Substitutions in a minibinder against an SCP-2 sterol transfer family protein

The target is an SCP-2 sterol transfer family protein from a Gammaproteobacteria bacterium.

Target sequence: MTELFSPEWMNAYKGSWNDQPKLTEPLAEINFSTSIGYGLLDEDKPRGVLVVENGKATFGGAYDNQEMNWDIRASSDLWDQWMKSPPNMTKIGMAYTMRKLQFKQGDFAAMLKDPRMAGPFIKSFETMATV

Starting binder sequence: SKEVEELEEEFEEVIEELKKEIAGLIGTERYSYTQLIINVMQEAIEFEKKEVPEEEYKEALKNAIDLLKSFL

A model of the two together, with the target as the first chain:
């Protein structure tokens, strides 16, 4: 098993992202382009980075001081839980209010206000569980 | 505690204000999605009131209030 957010895992996640039309199609319609860091709450830096261009992932690998639009952190227990049972919106909301899910960069509230982004956001966690 | 009661009151006030904001939008995606977010925050706060220490509950209330206000 590859370690979560390792460079190898992030590259595999890129593939899984691109194989999920419920991520790529709606995000392509809005020309969604961004860079996303993933990591743990207690670490200074994220562990992995995914770059998305017009809905498709074009890079998945190690964090190496890239600029990021999003920096998403959760406790290791929460990530383990979500890899076994992907979250719905309620579970994400609970994790957020308890600060077990944190956005070191990126405006979670602004993303939630746009259903065109919020749906794919949830699907992205479901997709992580397929890696 | 008095702080908890004030936060709980603020939480309910923000929800009421949001419901007023979207009342004319019944049948739209904005109405449905805002109502979903309200329900999610209510469920989370109910769970946390029962399951976490008071200091964590207060923080959860503050975070939920801030999130809901961003929808106004």
């Amino acid at each position: 098993m590859t370690e979560l957010f390792s460079p190898e895992w992030m590259n595999a996640y890129k593939g899984s992202w691109n194989d999920q039309p419920k991520l790529t199609e709606p995000l392509a319609e809005i020309n969604f382009s961004t860079s996303i860091g993933y990591g743990l709450l207690d670490e200074d830096k994220p562990r992995g980075v995914l770059v998305v261009e017009n809905g498709k992932a074009t890079f998945g690998g190690a964090y190496d001081n890239q600029e990021m639009n999003w920096d998403i952190r959760a406790s290791s227990d929460l990530w383990d839980q979500w890899m076994k049972s992907p979250p719905n919106m309620t579970k994400i909301g609970m994790a957020y209010t308890m600060r077990k899910l944190q956005f070191k960069q990126g405006d979670f509230a602004a993303m939630l206000k746009d259903p065109r982004m919020a749906g794919p956001f949830i699907k992205s966690f479901e997709t992580m569980a397929t890696v | 505690s008095k702080e908890v009661e004030e936060l709980e009151e603020e939480f309910e006030e923000v929800i009421e204000e949001l419901k007023k904001e979207i009342a004319g939008l019944i049948g739209t995606e904005r109405y449905s999605y805002t109502q979903l977010i309200i329900n999610v925050m209510q469920e989370a706060i109910e769970f946390e009131k029962k399951e976490v220490p008071e200091e964590e509950y207060k923080e959860a209330l503050k975070n939920a209030i801030d999130l809901l206000k961003s929808f106004l």

All structures and outcomes here come from computed predictions, not from measurements of binding.

What does Y33L do to the binder, whose Y33 on helix 2 rests against target L112 and P115? It is predicted to be harmful relative to the parent sequence, meaning the best design so far, here the starting one. The variant cannot be placed reliably on the target and is dropped. Leucine may lack the flat shape or polar group this site prefers.

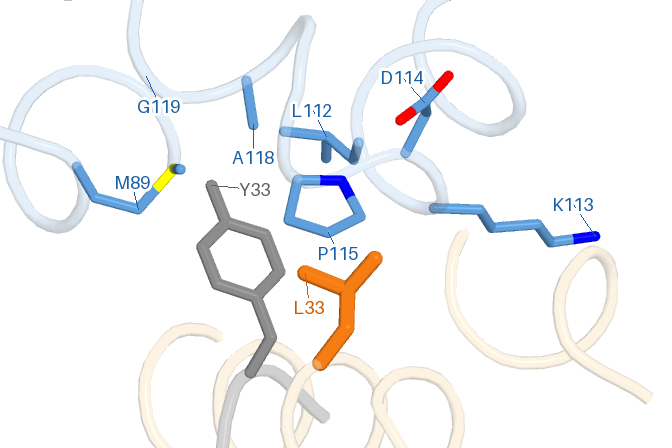
Binder Y33L near target L112, K113 and P115, with the old side chain gray, the new one orange and target residues blue. Only one of the repeated predictions is pictured each time, with dashes for its possible hydrogen bonds; a bond that most other predictions lack is treated as absent in the text.

How does F71Q fare on helix 3, where the binder's phenylalanine lies against target L112 and K113? Predicted binding is reduced, so F71 stays. No dependable bound arrangement emerges, perhaps because a polar amide cannot replace a nonpolar ring against leucine and the carbon chain of lysine.

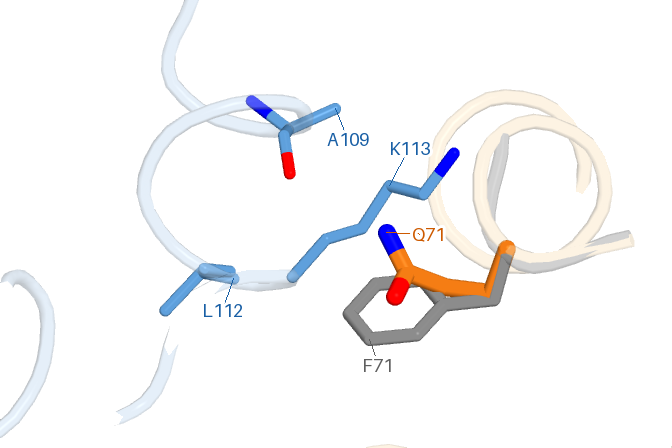
Binder F71Q, overlaid on the parent's pose, with target A109, L112 and K113.

What about M41L, at a helix 2 methionine touching target G93 and T97? The substitution is predicted to be harmful and is not kept. The new contacts are uncertain, but branched leucine may fit less easily than slender, flexible methionine, either against the target or within the binder.

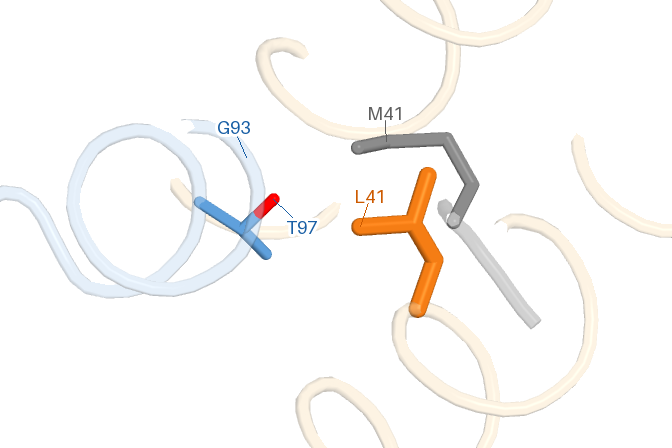
Binder M41L beside target G93 and T97.

What happens with A60V, which enlarges a helix 3 alanine in contact with target T97? Predicted binding is reduced, and the parent sequence stands. The modelled complex is too uncertain to read, though there may be room here for little more than a methyl group.

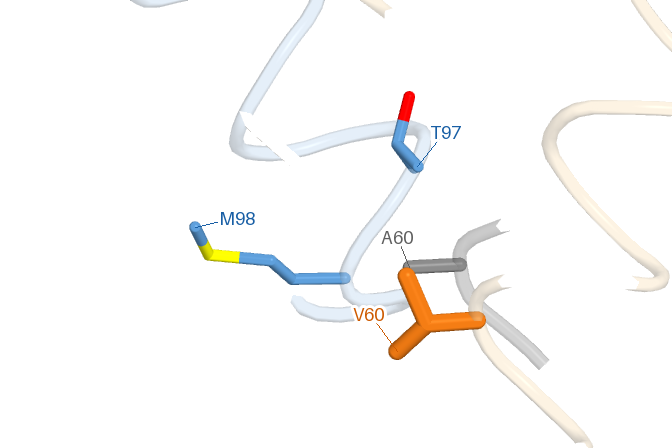
Binder A60V beside target T97 and M98.

What follows from I37V, which takes one carbon from a helix 2 residue nestled against target M89 and L112? It is predicted to be harmful, so I37 remains. The variant has no trustworthy placement. Valine may be too short to fill the space between those two nonpolar side chains.

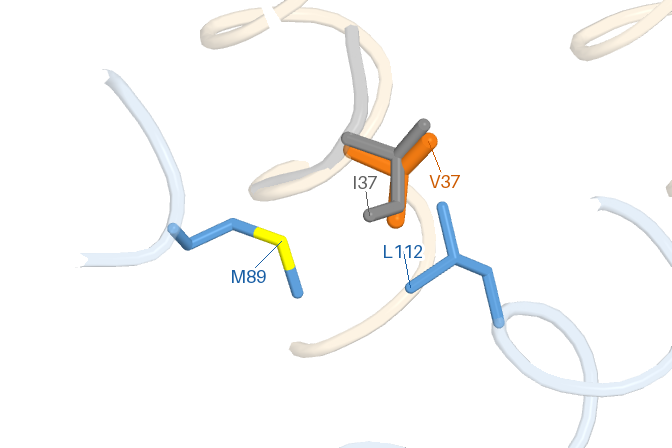
Binder I37V with target M89 and L112.

How does F71H, a different ring for the binder residue facing target L112 and K113, compare? Predicted binding is reduced, and the substitution is set aside. No reliable contacts can be assigned. Together with the glutamine trial, this suggests that the position needs a large nonpolar surface, and that a ring alone is not enough.

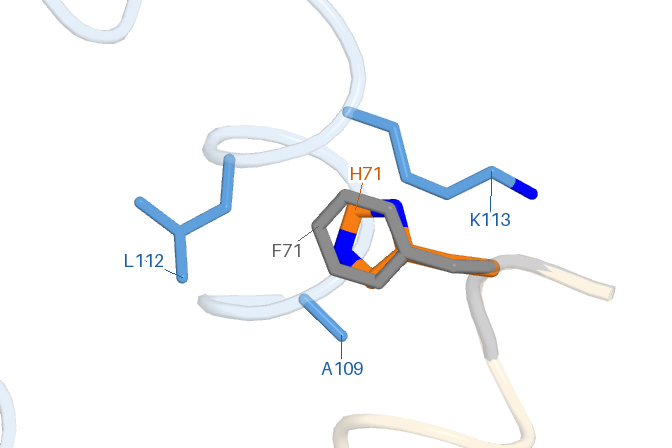
Binder F71H, overlaid on the parent's pose, with target A109, L112 and K113.

What does Y33H do where the binder's tyrosine meets target L112 and P115? Predicted binding is greatly improved, and this variant becomes the parent sequence. H33 still touches target P115 and forms a hydrogen bond to the backbone of target L112, while binder E43 loses contact with target T90. The compact ring probably brings a hydrogen bond donor to the backbone without crowding its neighbors.

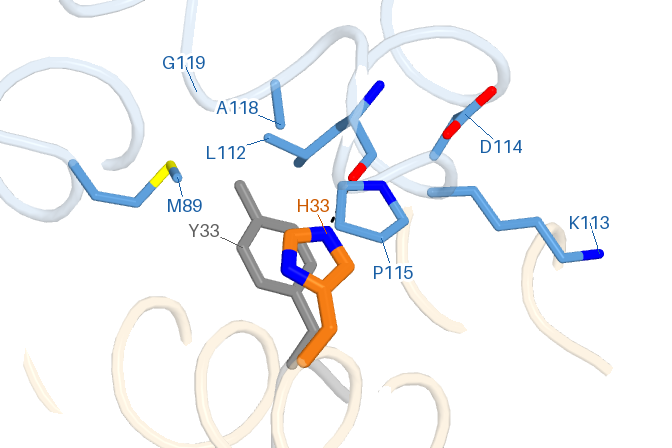
Binder Y33H near target L112, K113, D114 and P115.

What is the effect of E29P, at a helix 2 glutamate that leans on target P115? It is predicted to be harmful and is not carried forward. P29 makes no lasting contact with the target. The lost contact may be responsible, or proline's rigid backbone may alter the helix one turn from binder H33.

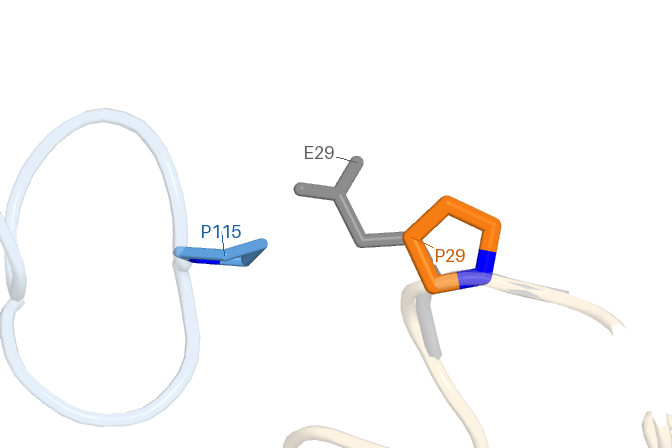
Binder E29P beside target P115.

How does the binder respond to I37F, which puts a ring where isoleucine touches target M89 and L112? Predicted binding is sharply reduced, so I37 stays. F37 reaches target L112 but no longer M89. The broad, flat ring seems a poor shape for this space, despite being nonpolar.

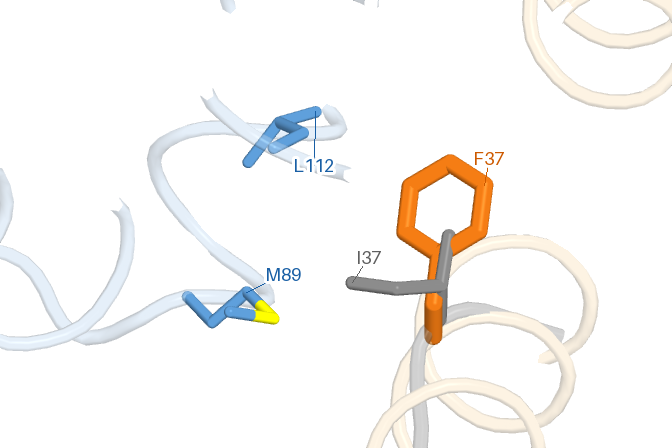
Binder I37F with target M89 and L112.

What comes of E17Q, which neutralizes a helix 1 glutamate with no consistent target contact? It is predicted to be harmless, with no clear gain, and the parent sequence is retained. Q17 also stays off the target, which probably explains the result. Binder I37 loses its contact with target M89 at no apparent cost, so that loss alone is unlikely to explain I37F.

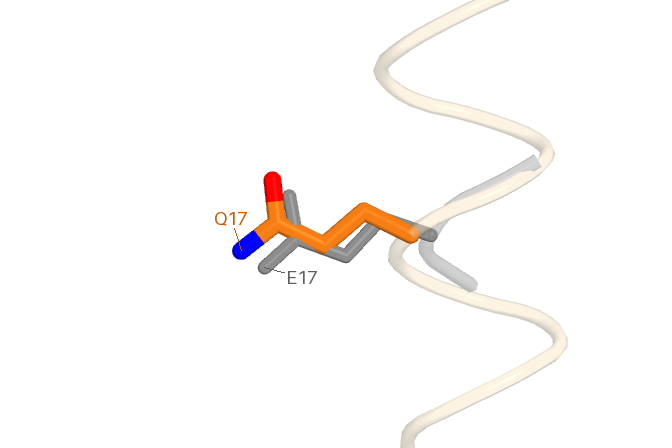
Binder E17Q, with no target residue close enough to draw.

What about L67I, at a helix 3 leucine surrounded by target Y96, F108, A109 and L112? This is predicted to be very harmful and is discarded. I67 keeps target Y96 and F108 but loses A109 and L112. The two side chains are the same size, so moving the branch next to the backbone probably spoils the fit to this hydrophobic patch.

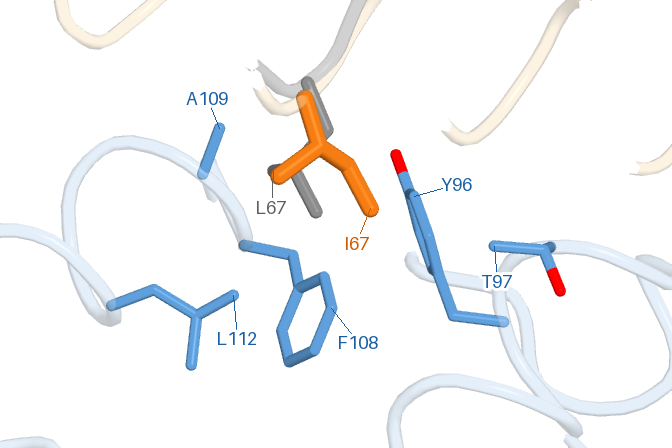
Binder L67I among target Y96, F108, A109 and L112.

How does A60I turn out, replacing the binder alanine that sits against target T97? Predicted binding is greatly reduced, and A60 remains. I60 touches both T97 and M98 on the target, but binder E48 loses its hydrogen bond to T97. As with valine, the added bulk may hold closely fitting surfaces apart.

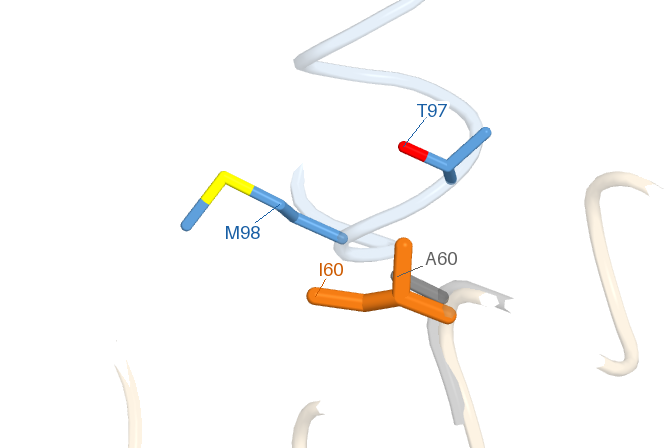
Binder A60I beside target T97 and M98.

What happens when I37T brings a hydroxyl to the binder position between target M89 and L112? The substitution is predicted to be strongly harmful and is dropped. The variant finds no convincing position on the target. Threonine is both shorter and more polar, and with the valine and phenylalanine trials it points to a need for a nonpolar side chain of isoleucine's size and shape.

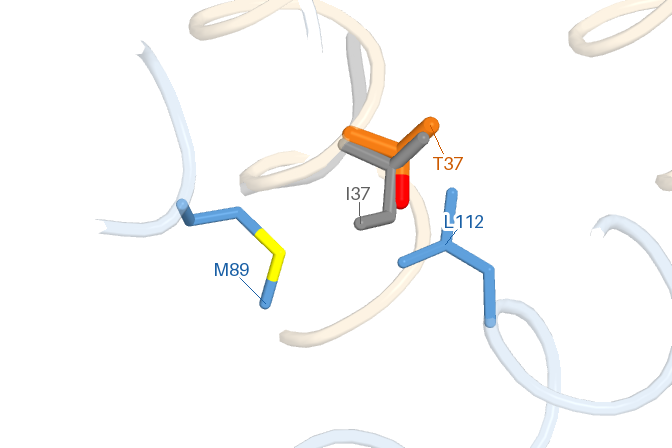
Binder I37T, overlaid on the parent's pose, with target M89 and L112.

What does F47I do on helix 2, where the binder's phenylalanine rests on target M94? It is predicted to be very helpful, and it joins H33 in the new parent sequence. I47 still touches M94. Binder H33 gains contact with target K113, binder E43 with target T90 and binder E48 with target M94, while binder M41 parts from target G93 and T97. The smaller side chain may let the whole helix settle into a better position.

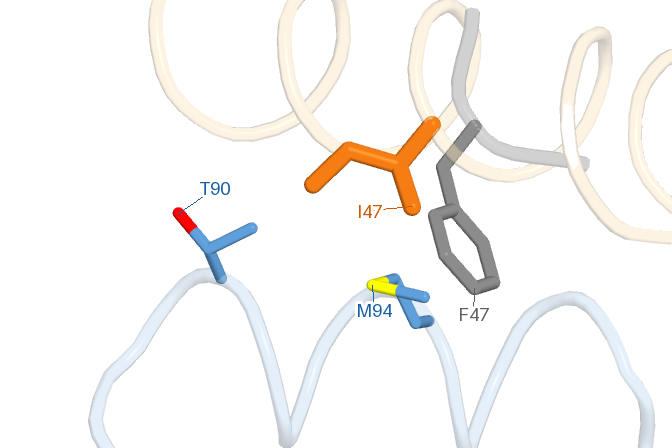
Binder F47I beside target T90 and M94.

How does H33W fare, given that the binder's histidine hydrogen bonds to the backbone of target L112 and touches K113 and P115? Predicted binding is greatly reduced, so H33 stays. W33 keeps the hydrogen bond and target P115 but trades K113 for A118. Binder M41 and S70 regain contacts, whereas binder L36, V40 and F71 lose theirs with target M89, T90 and A109, respectively. The hydrogen bond is apparently not sufficient, and the larger ring probably shifts the binder.

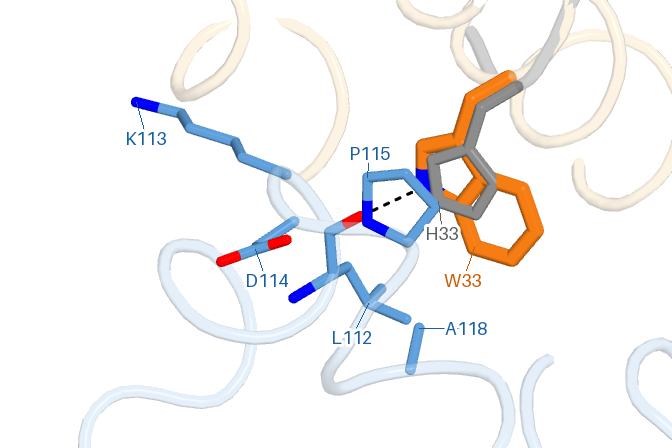
Binder H33W near target L112, K113, P115 and A118.

What results from E56D, which shortens a helix 3 glutamate lying against target M98? Predicted binding is essentially unchanged, and the parent sequence stands. D56 still touches M98, and binder R30 comes near the like charge of target K113 with no evident penalty. Either acidic side chain seems able to serve here.

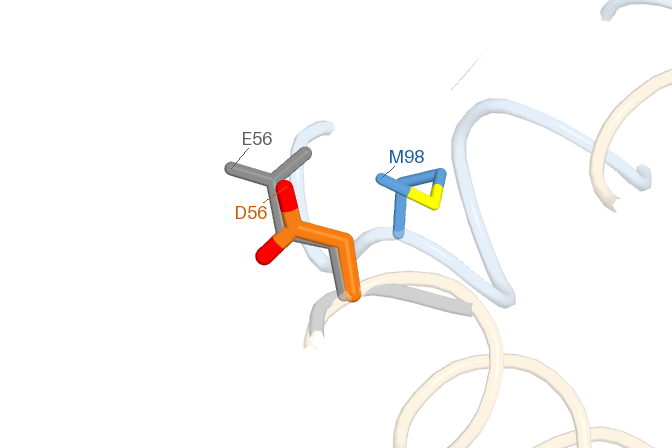
Binder E56D beside target M98.

What about V40L, at a helix 2 valine touching target M89 and T90? It is predicted to be very harmful and is not kept. L40 touches the same pair, but binder L36 and I37 lose target M89, and the backbone hydrogen bond with target K113 passes from binder F71 to S70. New contacts from binder M41 to target T97 and binder N63 to target R99 do not compensate. The longer side chain may lever its neighbors away from the target.

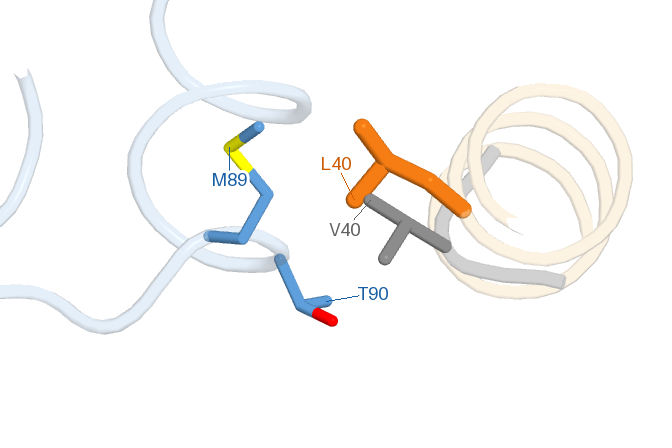
Binder V40L with target M89 and T90.

What does S70E do at a helix 3 serine that only grazes target A109 and K113? It is predicted to be harmless but offers no clear advantage, so S70 remains. E70 contacts target A109 and makes a backbone hydrogen bond with K113, while binder F71 loses those same interactions. The gain and the loss probably cancel.

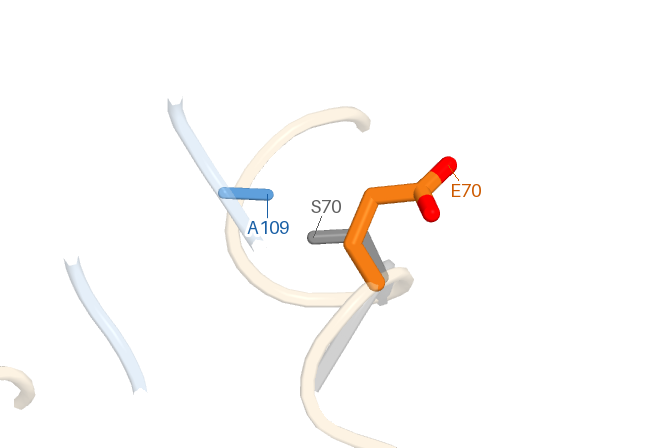
Binder S70E beside target A109.

The best design overall carries Y33H and F47I. Its interface is modelled with confidence, and its predicted binding is greatly improved over the start.

Final binder sequence: SKEVEELEEEFEEVIEELKKEIAGLIGTERYSHTQLIINVMQEAIEIEKKEVPEEEYKEALKNAIDLLKSFL

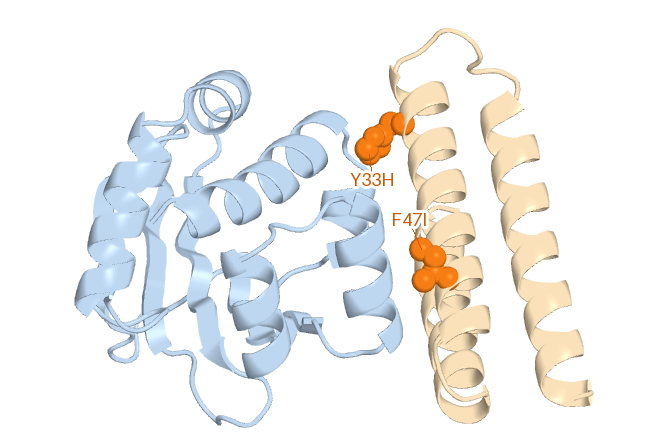
The whole final complex, with the target pale blue, the binder pale orange and the Y33H and F47I side chains as orange spheres.

What does this target want from a binder? The predictions favor two helices presenting closely fitted, mostly nonpolar side chains. Binder I37 and V40 cover target M89, T90 and L112, binder L67 meets target Y96, F108 and A109, and binder F71 lays a nonpolar ring against target L112 and K113. At binder position 47, isoleucine is preferred to phenylalanine against target M94, and position 60 favors a small alanine against target T97. Hydrogen bonds accompany this packing: a compact histidine at position 33 reaches the backbone of target L112, and binder E43 bonds to target T90 and binder E48 and N63 to target T97, though these last three are untested by substitution.

The predictions disfavor large rings at binder positions 33 and 37, added bulk at 40 and 60, polar replacements at 37 and 71, and proline at 29. Even swaps among hydrophobic residues, such as Y33L, I37V, M41L and L67I, reduce predicted binding. Positions 17, 56 and 70 tolerate the substitutions tried, but in the core of the interface the exact size and shape of each side chain appear to matter.